# Editing an Antibody Fv Against Lysin

The target is Lysin: MKKLILGLCLMFTAHLSYAVDCPELSISQKVNMLKAYQYGENNMGKGWGITLAAIALQESELGLKVENKKTHDYGIFQNHLKTVVKRNKISPNVAKKKLLKDFDYAAKETHKELEFWTKVHGQPKSKKTLQKVLASYNAGYSYKIPKAKKYSQDVYNNMKVIAQCEFATNISKVNHEKIKKV

The starting Fv, numbered sequentially along each chain: VH: QVQLQQSGPRLVRPSQTLSLTCAISGDSVSNDNASWSWIRQSPSRGLEWLGRTYLLIRWRNDYAVSVKSRITVNPDTSRNQFTLQLNSVTPEDTALYYCARGFESDDQDQPVIDYWGQGTLVTVSS VL: QSALTQPASVSGSPGQSITISCTGTSSDDRFYEFVSWYQQHPDKAPKVLLYEVSKRASGVSSRFSGSKSGNTASLTISGLQAEDQADYHCSSPDEEGFVVFGGGTKLTVL

The two are predicted to dock like this:
């Protein structure tokens, strides 16, 4: 419904005044969003939590689709296997298993990739610089191709949805209370 | 066509807070391709960028090191404007103050300051 | 590293060309790929002329051109006219993305 309704909203100003339909997330997707948010805020700096959660939503639907055997991208953030193998000097089978099973390992590899692209494009203090960093996460130095630009726009839109629906903020407050009791 | 209209008092006593407002027409303060800066000019310092506010998913601020402890720049989305507050002013804060838009089009790799307000001369004296 | 140095003044006669320099202190000259130039007439706000070294803002005459070599950017005004008499400011981002201005250059048309 929310993906097909966009064609009926003709005005950008109507977009600002129109309530965004917040996607319904499973419990496991909410947990993964919280983990990505917390990792980004704790390890990458203020504002990176929403970015990292948006990447995880785009790449794997927050953990629902973690294997791309055609491109050899694995885990919640779809880390590229060859890059991880080369960076860490480990076997492909060890790297793949870590990317699929170890959230912090996958997040750390994504963190390293994003750090590299912020050095190339600059610190993301504008929409365009952030979108270049995101486009390069998808396509490296080919960040200007239409596919990479679409990827960066989709991630940026995910960031807006996550921020407006307050998934990470509201989940963080509620889950901290529940996690402490469990 | 973008226009920036400044308002605020022109005389401020030392130790008080300098407050200026910049009203925007022809654009939105919430335009996420734009940033909203305050810049001042004096004979001794020339043009000096003070800070900015901008919407990058959430509202963010960048402040020049020289004024970071005393400056606040805030958006006002309901009035389509943004403000400067500079605390604990001294006579060295006497300057011509400008608001300005930084804008980043698809053809640009970095934002450009493309529109300036008319300027407000603020004098700090006892 | 974020200081931009301009000559205090330059002068030229109508019809001539003049060049105004803007020199940075950073050894990483990639930041100077984003130099902008502003013209400011007396009692007026600055107006953008050039951005990204050599790109002209909308409505700016082709008499205004820009170039860069290492850490020095240059604004060239050809076919100098009386109305070109103004202050000229260069600007560049620093490595944190904050805005830095040069000291300004007063152009006198003789």
């Amino acid at each position: 419904m929310k993906k097909l309704i966009l064609g009926l909203c003709l005005m950008f100003t109507a977009h600002l005044s129109y309530a965004v339909d917040c996607p319904e997330l499973s419990i496991s997707q909410k947990v993964n969003m919280l983990k990505a948010y917390q990792y980004g805020e704790n390890n990458m700096g203020k504002g990176w939590g929403i970015t990292l959660a948006a990447i995880a939503l785009q790449e794997s639907e927050l953990g629902l689709k973690v294997e791309n055997k055609k491109t050899h991208d694995y885990g919640i953030f779809q880390n590229h296997l060859k890059t991880v193998v080369k960076r860490n000097k480990i076997s492909p089978n060890v790297a793949k298993k870590k990317l699929l099973k170890d959230f912090d390992y996958a997040a750390k590899e994504t963190h390293k990739e994003l750090e590299f692209w912020t050095k190339v494009h600059g610190q993301p203090k504008s929409k365009k610089t952030l979108q270049k960093v995101l486009a390069s996460y998808n396509a490296g130095y080919s960040y200007k191709i239409p596919k990479a630009k679409k990827y960066s726009q989709d991630v940026y839109n995910n960031m807006k949805v996550i921020a407006q629906c307050e998934f990470a903020t509201n989940i963080s407050k509620v889950n901290h209370e529940k996690i402490k009791k469990v | 066509q973008v226009q920036l209209q400044q308002s605020g008092p022109r005389l401020v006593r030392p130790s008080q807070t300098l407050s200026l407002t910049c009203a925007i027409s022809g654009d939105s303060v919430s335009n996420d391709n734009a940033s909203w800066s305050w810049i001042r000019q004096s004979p001794s310092r020339g043009l000096e960028w003070l800070g900015r506010t901008y919407l990058l998913i959430r509202w963010r601020n960048d402040y020049a090191v020289s004024v970071k402890s005393r400056i606040t720049v805030n958006p006002d989305t309901s009035r389509n404007q943004f403000t400067l507050q500079l605390n604990s002013v001294t006579p060295e804060d006497t300057a011509l103050y400008y608001c300005a838009r930084g804008f980043e089009s698809d053809d640009q790799d970095q934002p450009v300051i493309d529109y300036w307000g008319q300027g407000t001369l603020v004098t700090v004296s006892s | 590293q974020s200081a931009l140095t301009q000559p205090a003044s330059v002068s030229g006669s109508p019809g001539q060309s003049i060049t105004i320099s803007c020199t940075g202190t950073s050894s990483d000259d990639r930041f100077y790929e984003f130099v902008s130039w502003y013209q400011q007439h007396p009692d007026k706000a600055p107006k953008v002329l050039l951005y990204e070294v050599s790109k002209r803002a909308s409505g700016v005459s082709s008499r205004f051109s820009g170039s860069k070599s290492g850490n020095t950017a240059s604004l060239t005004i050809s076919g100098l006219q009386a109305e070109d008499q103004a202050d000229y400011h260069c600007s560049s981002p620093d490595e944190e993305g904050f805005v830095v201005f040069g000291g300004g250059t007063k152009l006198t048309v003789l």

Every structure here is a computed model of the complex, and every outcome is a prediction rather than a measurement.

## Trial 1: VH I57N/E104D/S105T

The VH I57N/E104D/S105T edits are predicted to compromise affinity severely. In the starting design, our first baseline, VH Ile57 in CDR-H2 rests against the target's helical residues Tyr156, Met159 and Lys160. In CDR-H3, VH Glu104 hydrogen-bonds to target Ser126 and touches Lys128, with which VH Ser105 makes a backbone hydrogen bond.

The variant cannot be placed reliably, so its contacts are unknown. Polar asparagine may suit the helical patch poorly, but no single edit can be blamed. The baseline stays.

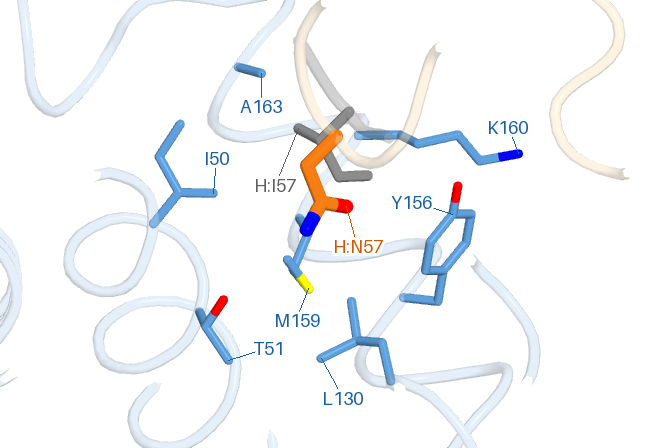
VH I57N near target Tyr156, Met159 and Lys160, with the variant laid onto the earlier pose; the old side chain is gray, the new one orange and the target's residues blue. In every panel, a dashed line is a polar contact in that particular model; some don't hold up in repeat predictions, and the text doesn't count them.

## Trial 2: VH Q108D

Modelling VH Q108D suggests much poorer binding, and the edit is dropped. VH Gln108 in CDR-H3 only grazes target Lys128, and aspartate holds no lasting contact. So small a change in contacts does not explain the loss, but notice that a nearby lysine does not guarantee an added acid a salt bridge.

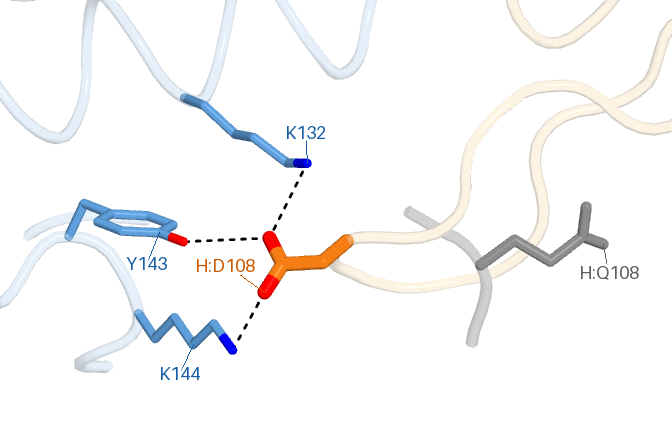
VH Q108D near target Lys132, Tyr143 and Lys144, with the old binder laid onto the new pose.

## Trial 3: VH R58S/E104H

The binder bearing VH R58S/E104H is predicted to engage the target more tightly than the baseline does. VH Arg58 in CDR-H2 brushes target Tyr37 and Ile50, while serine has no steady partner. VH His104 keeps glutamate's hydrogen bond to target Ser126, adds one to Thr129, and lies against Ser126, Lys128 and Thr129.

Nearby, VH Asp32 gains a backbone hydrogen bond with target Lys127, VH Asn33 meets target Lys128, and VH Arg52 approaches the like charge of target Lys125. VH Leu56 loses some packing and VH Ser105 its backbone bond. Histidine's flat, hydrogen-bonding ring plausibly suits this junction of loop and helix, although the edits are not tested separately. Both enter the baseline.

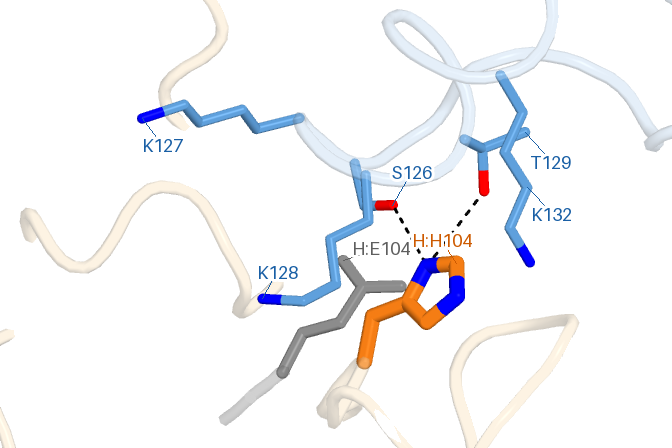
VH E104H beside target Ser126, Lys127, Lys128, Thr129 and Lys132.

## Trial 4: VH L56H and VL E95L

There is reason to expect that VH L56H with VL E95L makes binding much weaker. In the baseline, VH Leu56 in CDR-H2 nestles against target Lys127 and Leu130, and VL Glu95 in CDR-L3 makes a backbone hydrogen bond with target Gln123. The variant yields no trustworthy pose. A polar ring may fit badly against leucine and the carbon stem of lysine, but this remains conjecture. Neither edit is kept.

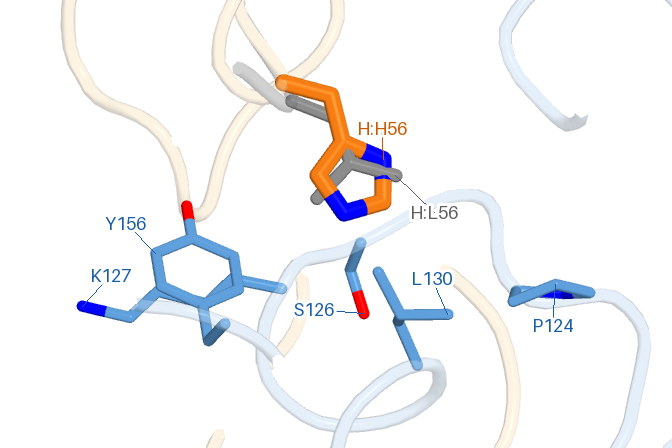
VH L56H among target Pro124, Ser126, Lys127, Leu130 and Tyr156.

## Trial 5: VH Y54F

For VH Y54F, the predicted effect on binding is favorable. This CDR-H2 edit removes only a hydroxyl, and either ring lies against target Lys125. Elsewhere, VH Asn33 gains a hydrogen bond to the backbone of target Lys128. We can infer that the ring does the useful work, while the hydroxyl may cost energy to strip of water without finding a target partner. VH Phe54 joins the baseline.

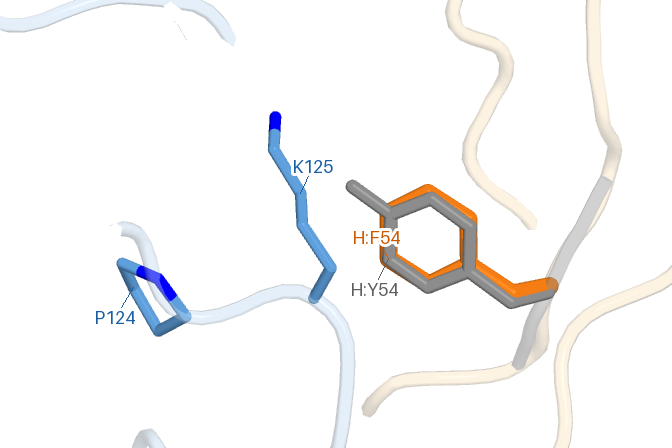
VH Y54F beside target Pro124 and Lys125.

## Trial 6: VH N33D and VL E33R/E95R

Together, VH N33D and VL E33R/E95R boost predicted affinity. In CDR-H1, VH Asn33 touches target Lys128 and bonds to its backbone; aspartate forms a salt bridge with it instead. In CDR-L1, VL Glu33 has no steady partner, whereas arginine hydrogen-bonds to the backbone of target Lys119 and Val120. VL Arg95 retains the backbone bond with target Gln123, and VH Asp32 loses its hydrogen bond to target Tyr156.

The chemistry is local: an acid can pair with a lysine at one spot while a long arginine reaches backbone carbonyls at another. The share owed to each edit is unknown, and all three are carried forward.

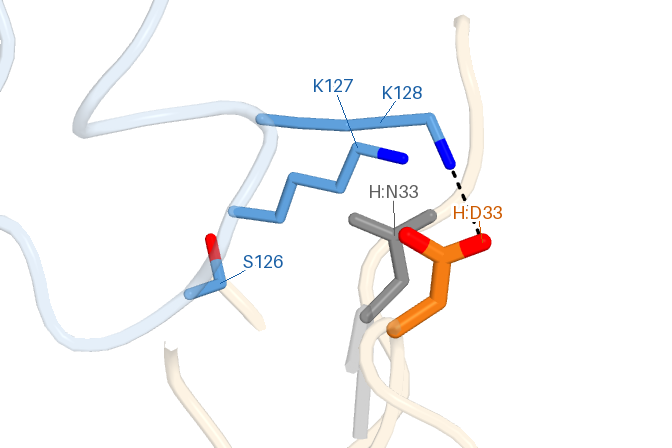
VH N33D beside target Ser126, Lys127 and Lys128.

## Trial 7: VH P111A and VL G97K/F98Y

Modelling VH P111A with VL G97K/F98Y suggests far poorer binding. The original contacts are faint: VH Pro111 in CDR-H3 skims target Ser126, and in CDR-L3, VL Gly97 skims target Gln123 and Lys125, and VL Phe98 the latter. None of the replacements holds a contact, and the binder shifts.

VH Asp33 switches its salt bridge from target Lys128 to Lys127, VH Arg52 leaves target Lys125, and VH Asp32 meets target Tyr156. The edits may alter loop shape, but the contacts do not single out a cause. The baseline stands.

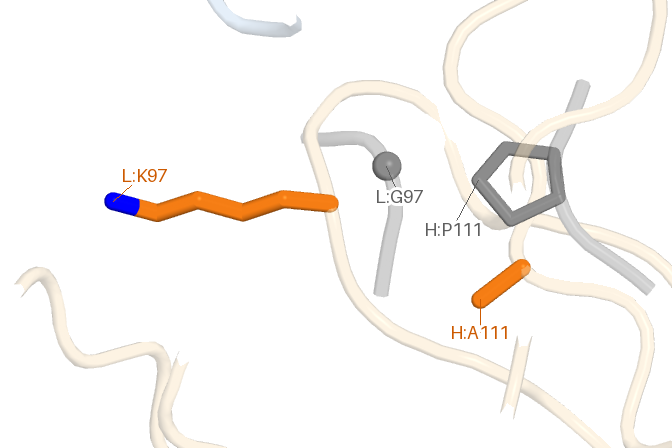
VL G97K and VH P111A, with the old binder laid onto the new pose and no target residue close enough to draw.

## Trial 8: VH R52E

The binder bearing VH R52E is expected to engage the target less tightly than the baseline does. VH Arg52 in CDR-H2 lies against target Lys125 despite their like charges, and glutamate replaces that arrangement with a salt bridge. However, framework residue VH Asp62 loses its packing against the same lysine, and VH Gln110 its hydrogen bond to target Thr129.

One possible reading is that VH Asp62 already supplies the countercharge, so another acid adds little and disturbs its neighbors. Arginine stays.

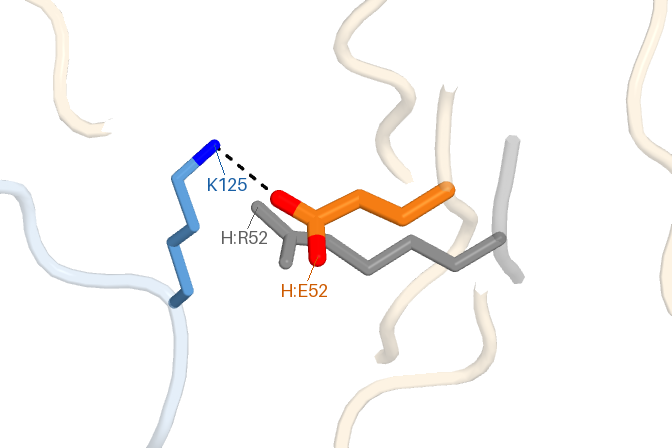
VH R52E beside target Lys125.

## Trial 9: VH I57T/D106R and VL R30K

We can expect VH I57T/D106R with VL R30K to make binding weaker. VH Thr57 still meets target Tyr156, Met159 and Lys160, but offers less nonpolar surface than isoleucine. VH Asp106 in CDR-H3 forms a salt bridge with target Lys128, which arginine hardly reaches. In CDR-L1, VL Arg30 leans on target Lys119, while lysine only brushes it.

Any of these changes could contribute, and a restored bond from VH Asp32 to target Tyr156 apparently does not compensate. The edits are discarded.

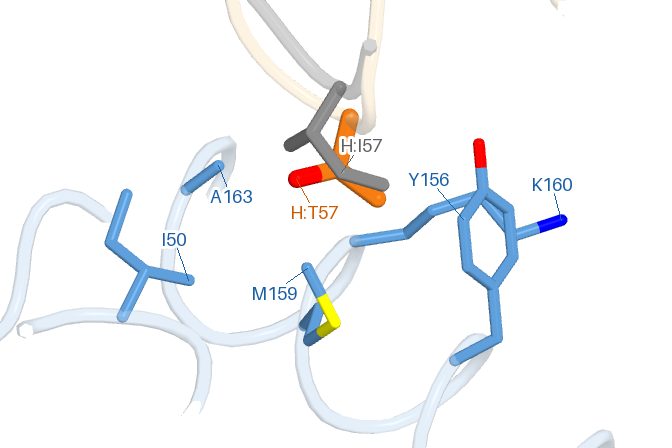
VH I57T among target Ile50, Tyr156, Met159, Lys160 and Ala163.

## Trial 10: VH D33N/Q108T/Q110E

For VH D33N/Q108T/Q110E, the computed effect on binding is strongly unfavorable. VH Asn33 gives up the salt bridge to target Lys128 and merely grazes Lys127. VH Thr108 keeps only a faint touch on target Lys132, where glutamine makes a backbone hydrogen bond. Also in CDR-H3, VH Gln110 bonds to target Thr129 and the backbone of His121, but glutamate, lacking the amide's donor group, holds neither.

VH His104 and VL Arg95 also lose hydrogen bonds, which suggests that this polar network is interdependent. The baseline is unchanged.

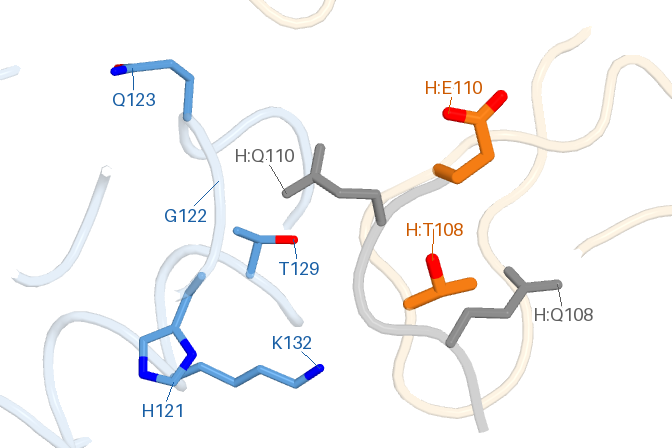
VH Q108T/Q110E near target His121, Gly122, Gln123, Thr129 and Lys132.

## Trial 11: VL F34N/G97Y

The VL F34N/G97Y edits sharply reduce predicted affinity and are not kept. VL Phe34 in CDR-L1 covers target Gly122, and VL Gly97 sits at the edge of target Gln123 and Lys125. Neither replacement makes a stable contact. VH Arg52 also leaves target Lys125, and VH His104 loses its backbone bond with target Lys128. A target glycine leaves its backbone open to an aromatic ring, so losing that cover may matter, though the bulky new tyrosine could too.

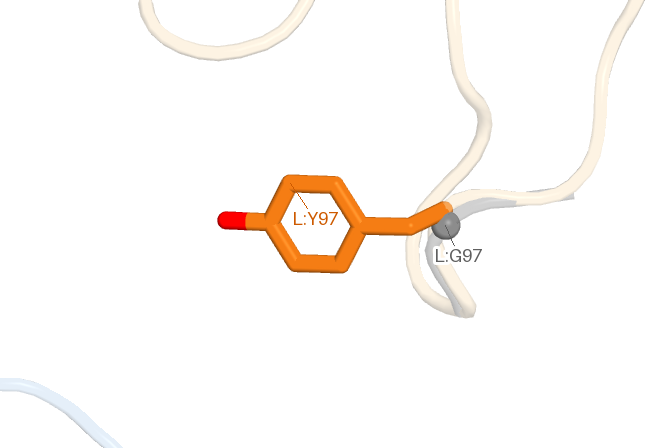
VL G97Y, with the old binder laid onto the new pose and no target residue near enough to show.

## Trial 12: VH D33R/H104Q/Q110L

Modelling VH D33R/H104Q/Q110L suggests poorer binding. VH Arg33 places a like charge beside target Lys128, which loses its salt bridges to VH positions 33 and 106. VH Gln104 preserves the hydrogen bonds to target Ser126 and Thr129, but not histidine's packing against them. VH Leu110 exchanges glutamine's hydrogen bonds for contact with target Gly122.

New backbone bonds from CDR-H3 to target Lys128 may soften these losses, but the baseline remains preferred.

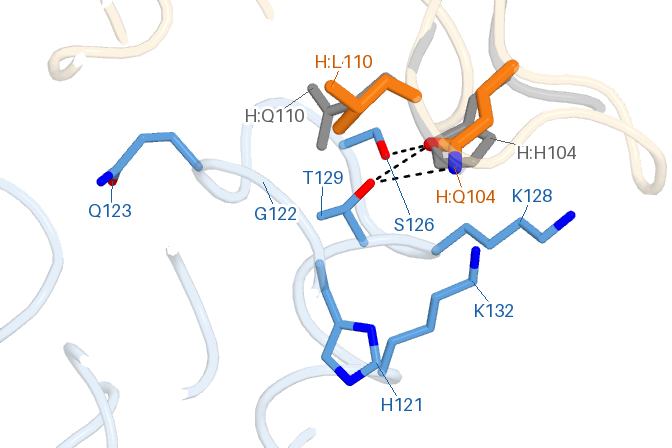
VH H104Q/Q110L near target His121, Gly122, Ser126, Lys128 and Thr129.

## Trial 13: VL G97D

The binder bearing VL G97D is predicted to engage the target about as tightly as the baseline does. Aspartate loses glycine's faint contacts with target Gln123 and Lys125, and the pose shifts. VH Asp33 moves from target Lys128 to Lys127, VH Asp32 bonds to target Tyr156, and VH Arg52 trades packing against target Lys125 for a bond to its backbone.

Much of this also happens in trial 7, so the switch of lysines alone is unlikely to explain that result. With no predicted gain, glycine stays.

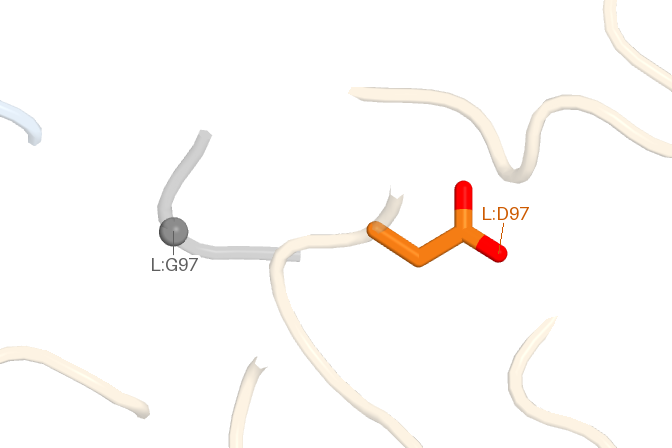
VL G97D, with the old binder laid onto the new pose and no target residue within drawing range.

## Trial 14: VH F54Y/H104E

There is reason to expect that VH F54Y/H104E, which restores both starting residues, makes binding weaker. VH Tyr54 still rests on target Lys125. VH Glu104 keeps the hydrogen bonds to target Ser126 and Thr129 and adds a salt bridge to Lys132, but lacks histidine's broader packing and its backbone bond with Lys128. VH Gln110 also loses its bond to target Thr129.

The result agrees with trials 3 and 5, although tyrosine alone could account for it. Neither reversion is kept.

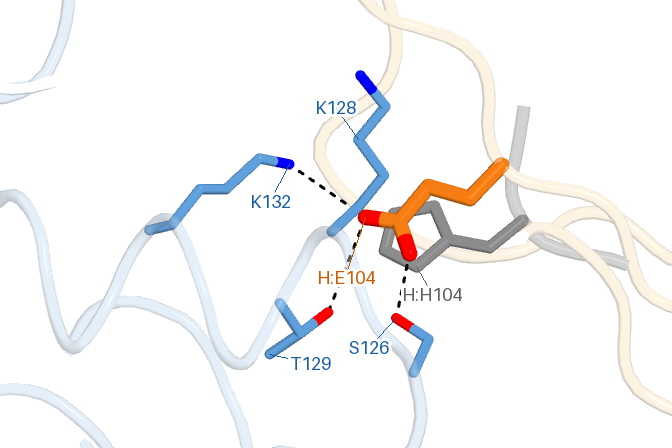
VH H104E beside target Ser126, Lys128, Thr129 and Lys132.

## Trial 15: VH L56F/D106L

For VH L56F/D106L, the predicted effect on binding is strongly unfavorable. VH Phe56 extends leucine's contacts with target Lys127 and Leu130 to Lys125, Ser126 and Tyr156. VH Leu106 replaces the salt bridge to target Lys128 with a backbone bond and touches Lys149. The binder shifts, pairing VH Asp33 with target Lys127 and VH Asp32 with target Lys160.

Target Lys128 thus loses its acidic partners, and the larger ring may also displace the binder. A broader contact patch need not mean a better fit, and the baseline stays.

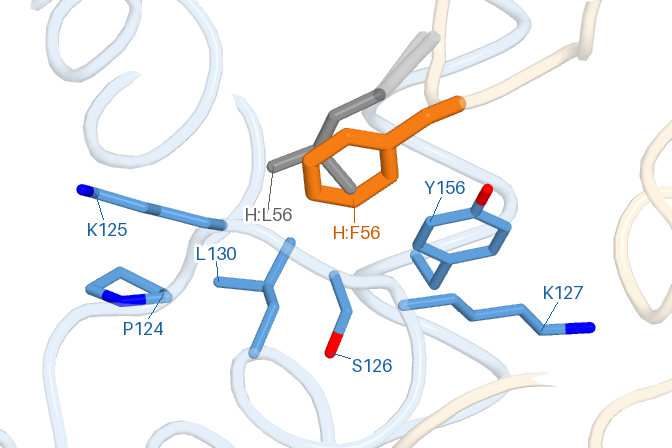
VH L56F among target Lys125, Ser126, Lys127, Leu130 and Tyr156.

## The final design: VH N33D/Y54F/R58S/E104H and VL E33R/E95R

The best design carries the edits of trials 3, 5 and 6. It has a confidently modelled interface and is predicted to bind far better than the start.

Its sequence is: VH: QVQLQQSGPRLVRPSQTLSLTCAISGDSVSNDDASWSWIRQSPSRGLEWLGRTFLLISWRNDYAVSVKSRITVNPDTSRNQFTLQLNSVTPEDTALYYCARGFHSDDQDQPVIDYWGQGTLVTVSS VL: QSALTQPASVSGSPGQSITISCTGTSSDDRFYRFVSWYQQHPDKAPKVLLYEVSKRASGVSSRFSGSKSGNTASLTISGLQAEDQADYHCSSPDREGFVVFGGGTKLTVL

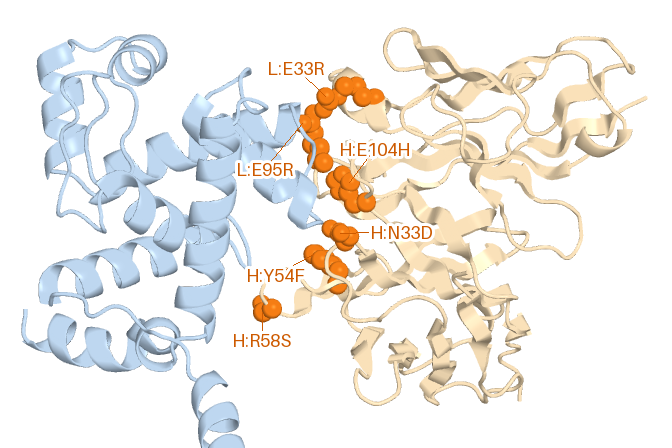
The whole final complex, with the target pale blue, the binder pale orange and the side chains that differ from the start as orange spheres.

## What this target wants from a binder

The predictions favor a binder that grips the target's lysine-rich stretch from Lys119 to Lys132 with well-placed acids: VH Asp33 and Asp106 for target Lys128, VH Asp62 for target Lys125, and VH Asp109 for target Lys132. Around these they favor a polar network of VH His104, Gln108 and Gln110, with VL Arg33 and Arg95 making backbone-mediated hydrogen bonds.

For packing, they favor phenylalanine over tyrosine at VH 54, the only gain isolated by a single edit. Less directly, they favor aliphatic side chains at VH 56 and 57 against the target's helices, an aromatic ring at VL 34 over target Gly122, and arginine at VL 30 against target Lys119.

They disfavor combinations that put positive charge beside target Lys128, remove its acidic partners, or make the hydrophobic positions polar. They also caution against adding acids by charge alone: VH R52E and VH Q108D each weaken predicted binding, and VL G97D gains nothing. Judge a new salt bridge together with the packing and hydrogen bonds it displaces.